# A nanobody against a leucine-rich repeat protein

The surface this nanobody covers spans several strands and a neighbouring loop, where exposed hydrophobic side chains lie among charged ones. It belongs to a leucine-rich repeat domain-containing protein from a Pirellulaceae bacterium. All structures and outcomes here are computed, so they are plausible predictions that no measurement has verified.

Target sequence: MAVMVLLGVGFGWFGWKLREAERQRRAVEAIRKAGGLVMYDYEFDESGTPIWERKRRAGPRKLLGEGFFADVVVVSLDERTEDCDVVLEHVKGLTNLESLHLCGTQITDRGLDNLKGLTNLEFLDLVGTQVTSEGIEELRKAVPNCEIRH

Starting nanobody: QVKLEESGGGLVQAGGSLRLSCAASERALNIILSAWFRQAPGAEREFVAVIISPFGRTYYADSVKGRFTISRDNAKVTVYLQMNNLKREDTAVYFCAVKGQNIDGSPDDNIEYWGQGTQVTVSS

This is the structural model for those sequences.
Amino acid sequence: MAVMVLLGVGFGWFGWKLREAERQRRAVEAIRKAGGLVMYDYEFDESGTPIWERKRRAGPRKLLGEGFFADVVVVSLDERTEDCDVVLEHVKGLTNLESLHLCGTQITDRGLDNLKGLTNLEFLDLVGTQVTSEGIEELRKAVPNCEIRH
Amino acid sequence: QVKLEESGGGLVQAGGSLRLSCAASERALNIILSAWFRQAPGAEREFVAVIISPFGRTYYADSVKGRFTISRDNAKVTVYLQMNNLKREDTAVYFCAVKGQNIDGSPDDNIEYWGQGTQVTVSS
Repeated sequence: MAVMVLLGVGFGWFGWKLREAERQRRAVEAIRKAGGLVMYDYEFDESGTPIWERKRRAGPRKLLGEGFFADVVVVSLDERTEDCDVVLEHVKGLTNLESLHLCGTQITDRGLDNLKGLTNLEFLDLVGTQVTSEGIEELRKAVPNCEIRH
Repeated sequence: QVKLEESGGGLVQAGGSLRLSCAASERALNIILSAWFRQAPGAEREFVAVIISPFGRTYYADSVKGRFTISRDNAKVTVYLQMNNLKREDTAVYFCAVKGQNIDGSPDDNIEYWGQGTQVTVSS
């Protein structure tokens, strides 16, 4: 009884983790194809300082991909990014995202709808975008702890 | 190929200031990180400061906090290190480094480039 329950939970978690990793992989691919940038949690040390060395692409990471072992925590788009609102449809799946930088992009209030589920988001830069004050106030209701610059 | 050129090093008395500059020769990269490292004689290279280029967040080694300021000019892909209240312990060769990705959006590993280094000597 207990062993079968523990095995079922283990399989459920593994399947969920694989699905989450695939969703992240697709989002990263879309972001990079659009000219955007991502950073993973392992790229920062315990103090939050970026780590210069590359240490996380050994063995199992090569086979299972970055998304299985690490979370995207930073996304940055800029004025060169194409189809920003469409790219943000992929960003909404990045549930561990902490910082999102959209300065100078052509994002609109429609794009902001994709961010309402990002409850871990701590910083959002919207300077130089086409979002409205009304769109930002709606977003603040969903992510009240996020510092939003406009 | 990106080529980094450092400038602004030299000899300065303790308590003085220097401003280091690091200019990239081209904009073939989407730069993610720009940083300064230093290496004193007989020591390992150590981190000094880094700026995350898209949003300007900065990080410093404890030994330089409050005295050094990293900044960048987004238009020219130039990174600066303002060094104030210099101490004899700050004597080192200072290296500029950048880490980024190709502009065409190719899915590849981060690419990094290093400058040749500029000597900073702080006299007592």

Residues are numbered sequentially along each chain, without an antibody numbering scheme. Target residues are always identified as such, and all others belong to the binder. Each variant is made from, and compared with, the incumbent, the best design so far.

## CDR2 and CDR3 along the target loop

Does Y59->N/V98->I reduce the binder's affinity for the target?

Prediction: Yes, affinity seems to decrease. In CDR2, Y59 rests on target T49 and P50 and hydrogen-bonds to the backbone of target G48. Here the smaller N59 reaches only target T49, while CDR3 position 98 grazes target W52 with either side chain. CDR1 also loses packing against target L37 and P50. Neither substitution can be blamed alone, and the starting design stays.

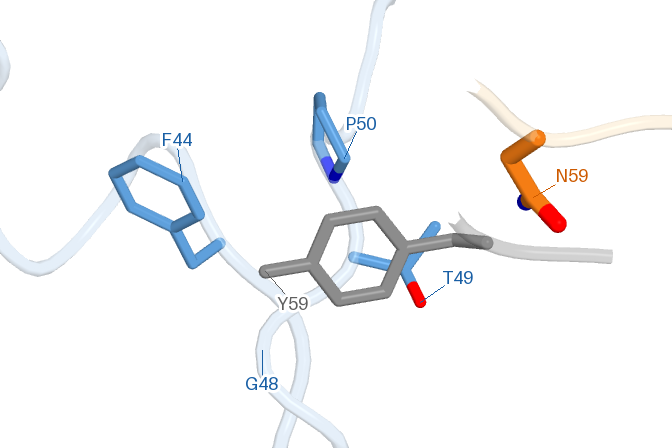
Y59->N is shown near target G48, T49 and P50, with the old side chain gray, the new one orange and target residues blue. Throughout, dashed lines are the polar contacts of just the one model drawn; the text goes by what most predictions agree on, which may be fewer bonds.

After A97->F/D109->E, does the binder bind more or less avidly?

Prediction: Far less avidly, it seems. In the incumbent's CDR3, A97 lies against target W52 and D109 forms a salt bridge with target R57. The variant cannot be placed reliably on the target, so its contacts are unknown. Phenylalanine may crowd the tryptophan, but that is conjecture. The pair is dropped.

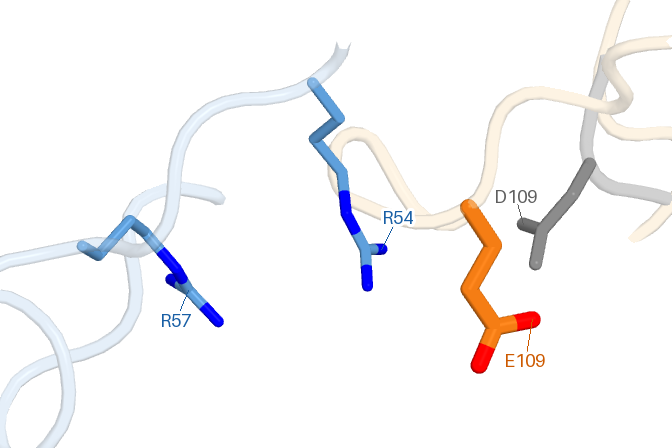
D109->E is shown with target R54 and R57.

Does Y59->N/N110->D leave affinity intact?

Prediction: Modelled affinity actually increases. In CDR3, the marginal N110 becomes an aspartate that forms a salt bridge with target R54. The binder shifts, and N59 now touches target T49 and P50 and hydrogen-bonds to the latter's backbone, while binder R57 takes over the bond to target G48. Since Y59->N also appears in a losing variant, the new charge pair is the likelier source of the gain. This becomes the incumbent.

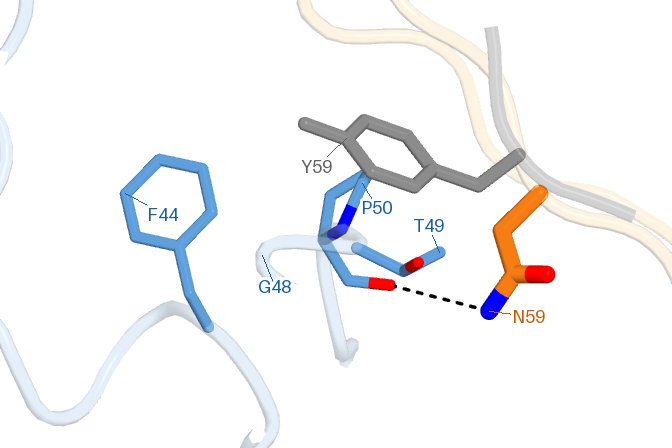
Y59->N is shown with target F44, G48, T49 and P50.

Would you expect V50->W/P107->Y to loosen the binder's hold?

Prediction: Yes, the modelled hold loosens greatly. In CDR2, W50 adds target T49 to valine's contact with target P50. In CDR3, Y107 meets target R32, giving up proline's packing on target Y40, Y42 and E66 and its backbone bond to target R54. The binder moves and loses other CDR2 contacts, suggesting that the added bulk fits poorly. The incumbent stays.

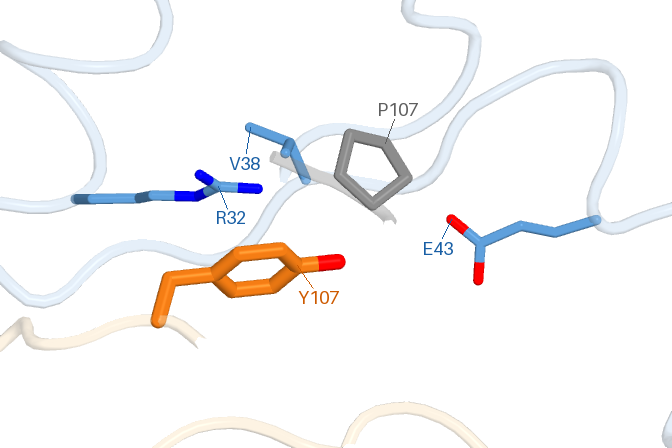
P107->Y is shown near target R32, V38 and E43, with the old binder laid onto the new pose.

## The target's strands and flanking helix

Say we engineer I32->Y/L33->S into the binder. Gain, loss, or no real change in binding?

Prediction: A computed gain. In CDR1, I32 only brushes the target, whereas Y32 lies across target L37 and M39 and hydrogen-bonds to target E43. Tyrosine plausibly suits this spot by offering both a ring and a hydroxyl. S33 largely gives up leucine's contact with target W52. As the binder resettles, K99 pairs with target E43 and the S106 backbone bonds to target R32. Both substitutions are kept.

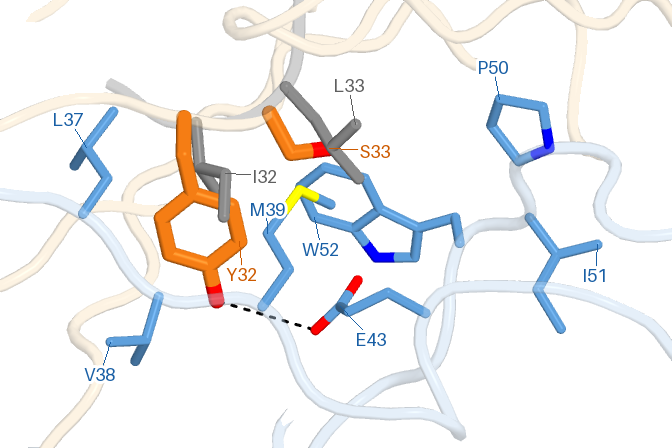
I32->Y/L33->S is shown with target L37, M39, E43 and W52.

Does N102->P/G105->P reduce affinity?

Prediction: No, affinity seems steady. Both CDR3 residues only skim target R32, and neither proline makes a lasting contact. S106 loses its bond to target R32 and P107 leaves target R25 and V28, so the contacts do not explain the even result. The incumbent stays.

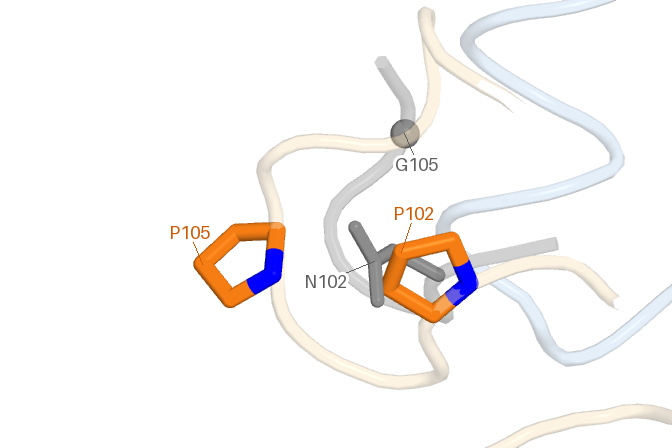
N102->P/G105->P is shown with the old binder laid onto the new pose and no target residue close enough to draw.

After F55->L/P107->M, is binding more or less avid?

Prediction: More avid, it seems. In CDR2, F55 rests only on target H101, while L55 also reaches target F44 and V74, perhaps because a branched side chain fits there better than a flat ring. M107 lies along the helix at target V28 and E29, replacing proline's contacts with target R25, V28 and R32. N30 gains a hydrogen bond to target R80. The pair is carried forward and shares the credit.

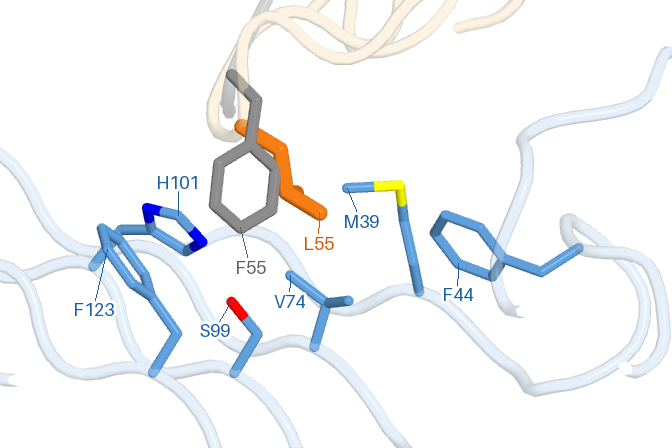
F55->L is shown with target F44, V74 and H101.

Does R57->K/E112->Q leave affinity intact?

Prediction: Yes, computed affinity is intact. In CDR2, lysine reproduces arginine's bond to the target G48 backbone and its contact with target P50. In CDR3, Q112 stays against target W52 but loses the salt bridge to target R54, suggesting that this bridge is dispensable. Neither substitution is adopted.

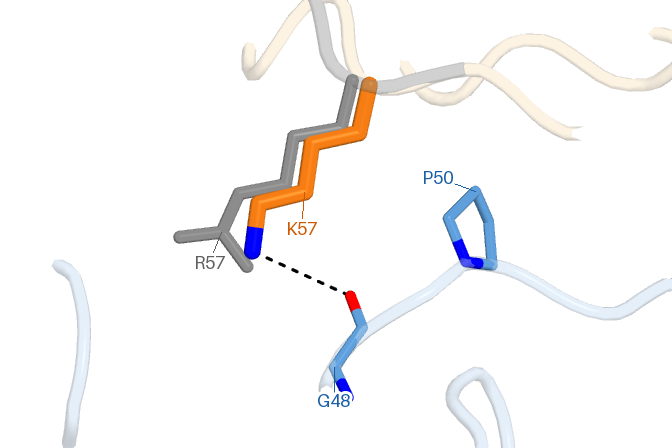
R57->K is shown with target G48 and P50.

Would you expect P54->S/L55->Y to loosen the hold?

Prediction: Yes, it is expected to loosen. Both CDR2 positions still touch target H101, but S54 loses target S76, and Y55 trades target F44 and V74 for target S99. These more polar side chains probably cover the hydrophobic patch less well. The incumbent stays.

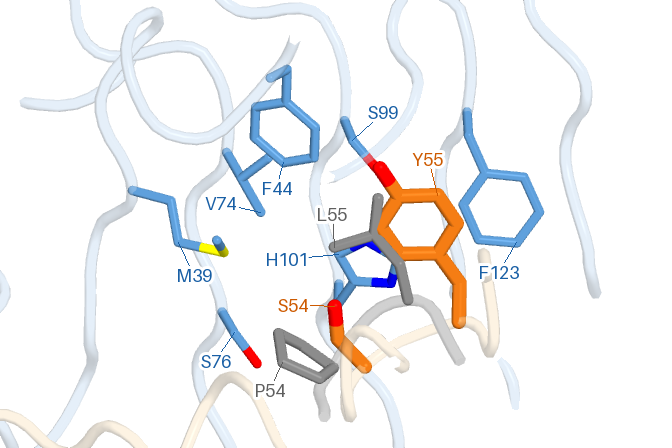
P54->S/L55->Y is shown with target F44, V74, S76, S99 and H101.

Suppose we introduce N30->R/R57->K. Gain, loss, or no real change?

Prediction: No real change in modelled binding. In CDR1, R30 keeps the bond to the target G35 backbone, touches target L37 and forms a salt bridge with target D78. However, asparagine's hydrogen bond to target R80 gives way to two neighbouring positive charges, and K57 loses the bond to target G48. These effects may cancel, and the incumbent stays.

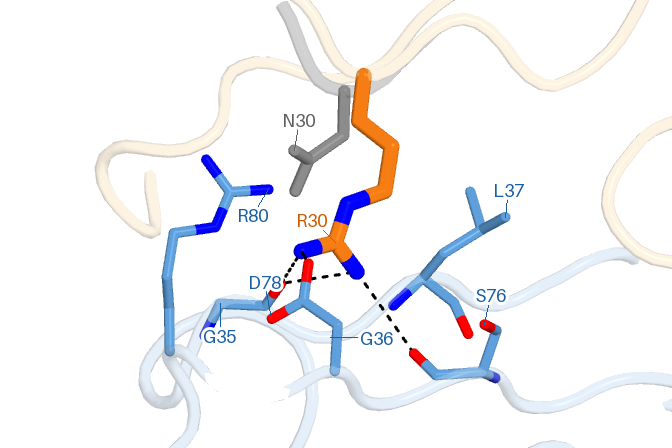
N30->R is shown with target G35, L37, D78 and R80.

## The charged patch and its hydrophobic neighbours

Does S53->D/K99->R/N102->P reduce affinity?

Prediction: No, affinity seems to increase. In CDR3, R99 preserves lysine's salt bridge with target E43 and contact with target W52. Its backbone partner switches from target E53 to target W52, and it lies against target R54 despite their like charges, as arginines can. Framework W114 also gains contact with target W52. D53 in CDR2 and P102 hardly reach the target, so R99 is the likeliest contributor, though it is not tested alone. All three enter the incumbent.

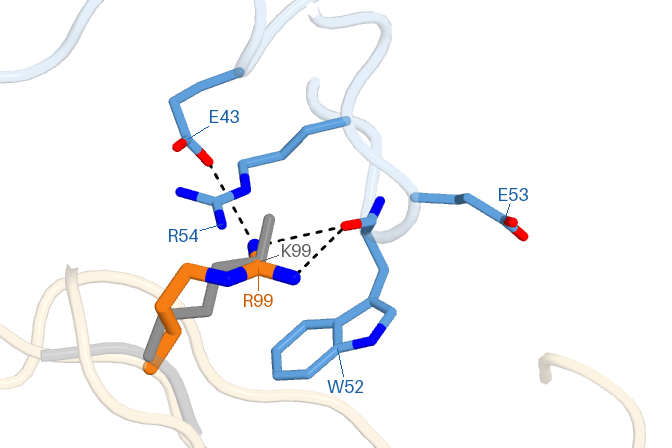
K99->R is shown with target E43, W52, E53 and R54.

After V98->L/D110->R, does the binder bind more or less avidly?

Prediction: Much less avidly, it seems. Position 98 remains peripheral. R110 forms a salt bridge with target E43, but aspartate's bridge to target R54 disappears, as does R99's packing on that residue. Reversing the charge may disrupt a network worth more than the new pair. The variant is discarded.

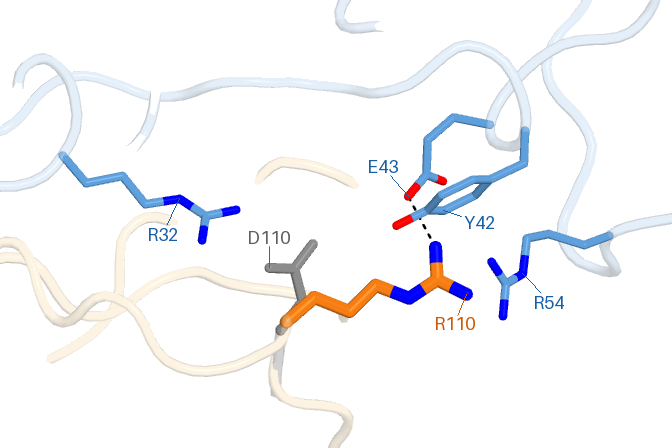
D110->R is shown with target R32, Y42, E43 and R54.

Does Y32->H/G105->S/D109->F leave affinity intact?

Prediction: No, computed affinity drops. H32 still covers target L37 and M39 but, being shorter than tyrosine, misses target E43. R99 loses its bridge to that glutamate too. Positions 105 and 109 stay at the fringe, and new bonds from D108 to target R32 and Y40 apparently fail to compensate. The incumbent stays.

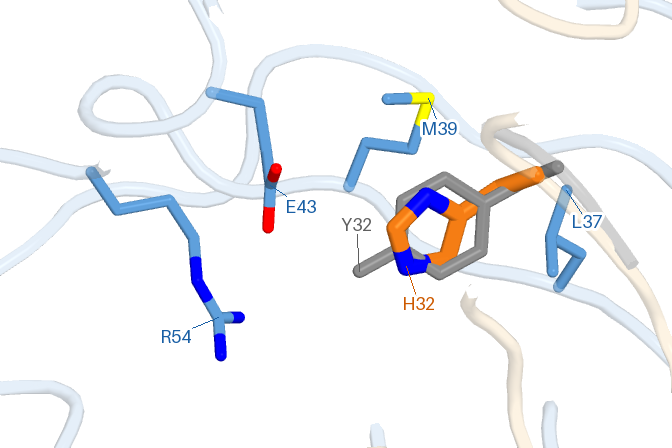
Y32->H is shown with target L37, M39, E43 and R54.

Would you expect A35->Y/L55->T to loosen the hold?

Prediction: Yes, the modelled hold loosens sharply. In CDR1, Y35 keeps alanine's contact with target W52 and adds hydrogen bonds to the backbone of target I51 and W52. However, T55 loses target F44 and V74, and I52, R57 and N59 each lose a contact with the target loop. Crowding at 35, poorer hydrophobic cover at 55, or both could be responsible. Neither is kept.

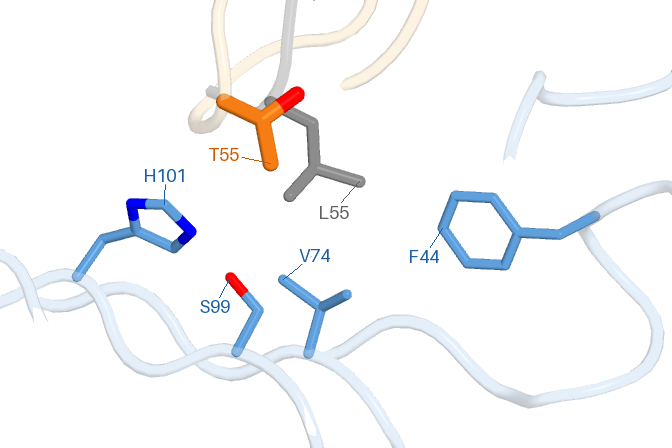
L55->T is shown with target F44, V74, S99 and H101.

Say we engineer L55->G/Q101->M. Gain, loss, or no real change?

Prediction: A computed loss. Glycine has no side chain to cover target F44 and V74, and scarcely reaches target H101. In CDR3, M101 still touches target R32, but loses target L37 and cannot reproduce glutamine's hydrogen bonds to target R32 and the target V38 backbone. Either substitution could be costly, and the incumbent stays.

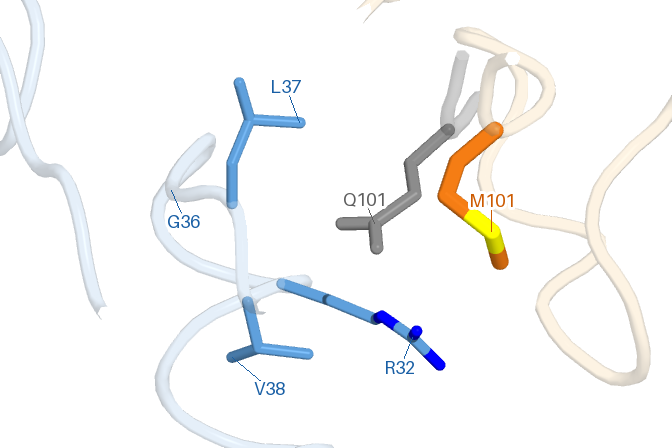
Q101->M is shown with target R32, G36, L37 and V38.

Does V98->I/D110->F reduce affinity?

Prediction: Yes, affinity seems to decrease. I98, like valine, only grazes target W52. F110 leans on target R54 without offering aspartate's opposite charge, and R99 loses both its bridge to target E43 and its packing on target R54. This suggests that D110 helps position R99. The pair is dropped.

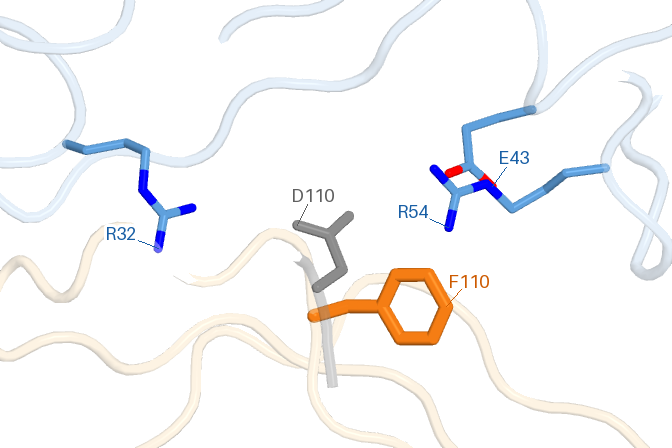
D110->F is shown with target R32, E43 and R54.

After A97->V/D110->W, is binding more or less avid?

Prediction: Far less avid, it seems. W110 likewise replaces the salt bridge to target R54 with packing, and R99 again loses its bridge to target E43. Q101 also parts from target L37 and V38. V97 keeps alanine's contact with target W52, though its extra bulk may add to the damage. The incumbent stays.

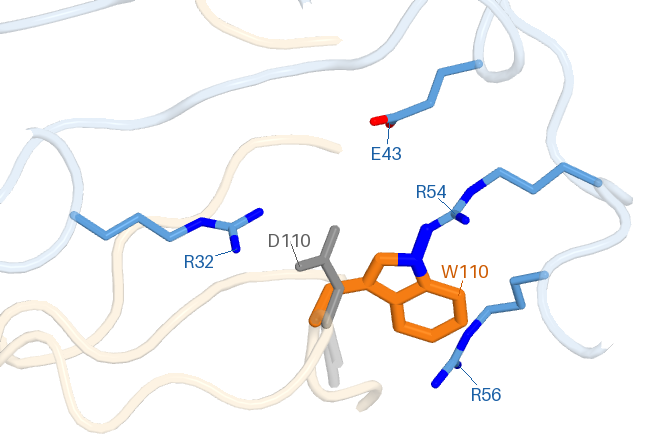
D110->W is shown with target R32, E43, R54 and R56.

Does S33->R/S106->E leave affinity intact?

Prediction: No, modelled affinity drops steeply. S33 touches only target W52, whereas R33 adds a salt bridge with target E43 and bonds to the backbone of target E43 and I51. In CDR3, position 106 loses its backbone bond to target R32, and Q101 and M107 stop packing on that arginine, which now pairs with D110. The rearrangement may outweigh the added bonds, but the contacts do not reveal which substitution causes it. Neither is kept.

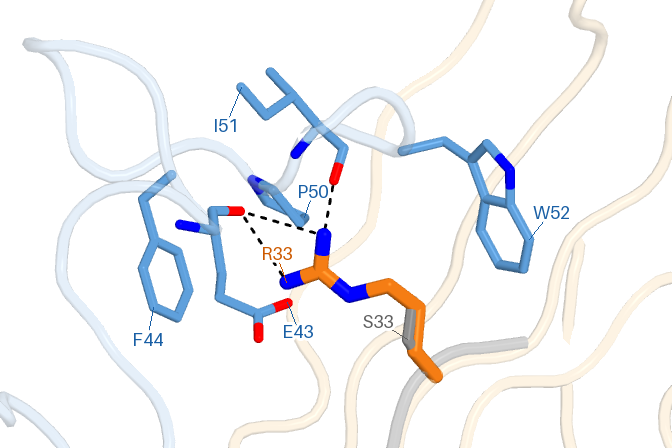
S33->R is shown with target E43, I51 and W52.

## The whole interface

The best design is the incumbent established by S53->D/K99->R/N102->P, which also carries Y59->N/N110->D, I32->Y/L33->S and F55->L/P107->M. It is predicted to bind far better than the starting nanobody, with a confidently modelled interface.

Final sequence: QVKLEESGGGLVQAGGSLRLSCAASERALNIYSSAWFRQAPGAEREFVAVIIDPLGRTNYADSVKGRFTISRDNAKVTVYLQMNNLKREDTAVYFCAVRGQPIDGSMDDDIEYWGQGTQVTVSS

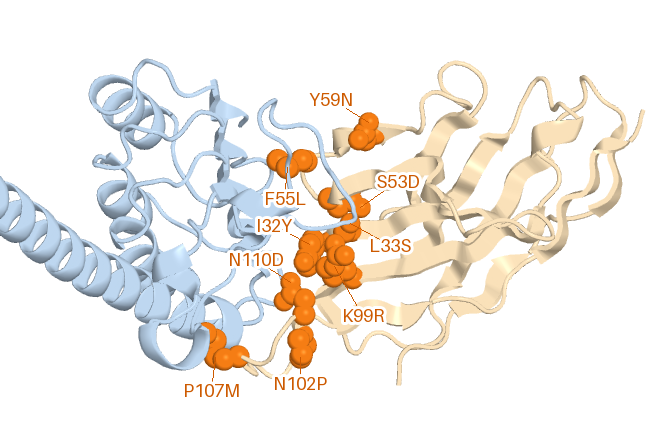
The final complex has the target in pale blue, the binder in pale orange and the side chains that differ from the start as orange spheres.

## What this target wants

The predictions favor a binder that surrounds target W52 with small residues at 33, 35 and 97 and the framework aromatics F37 and W114, while V50, I52, R57 and N59 cover target P50. On the strands, they favor proline at 54, a branched hydrophobic leucine at 55, and a tyrosine at 32 that spans target L37 and M39 to reach target E43.

Among the charged residues, they favor arginine at 99 paired with target E43 and aspartate at 110 paired with target R54. Q101, S106 and M107 supply hydrogen bonds and packing around target R32. Positions 30, 57 and 112 appear more tolerant.

The modelled outcomes argue against large side chains at 33, 35, 50 or 97, polar residues or glycine at 55, and aromatic or positive residues at 110. Because substitutions always come in groups here, these preferences remain inferences. A new hydrogen bond or salt bridge is worth judging alongside whatever it displaces.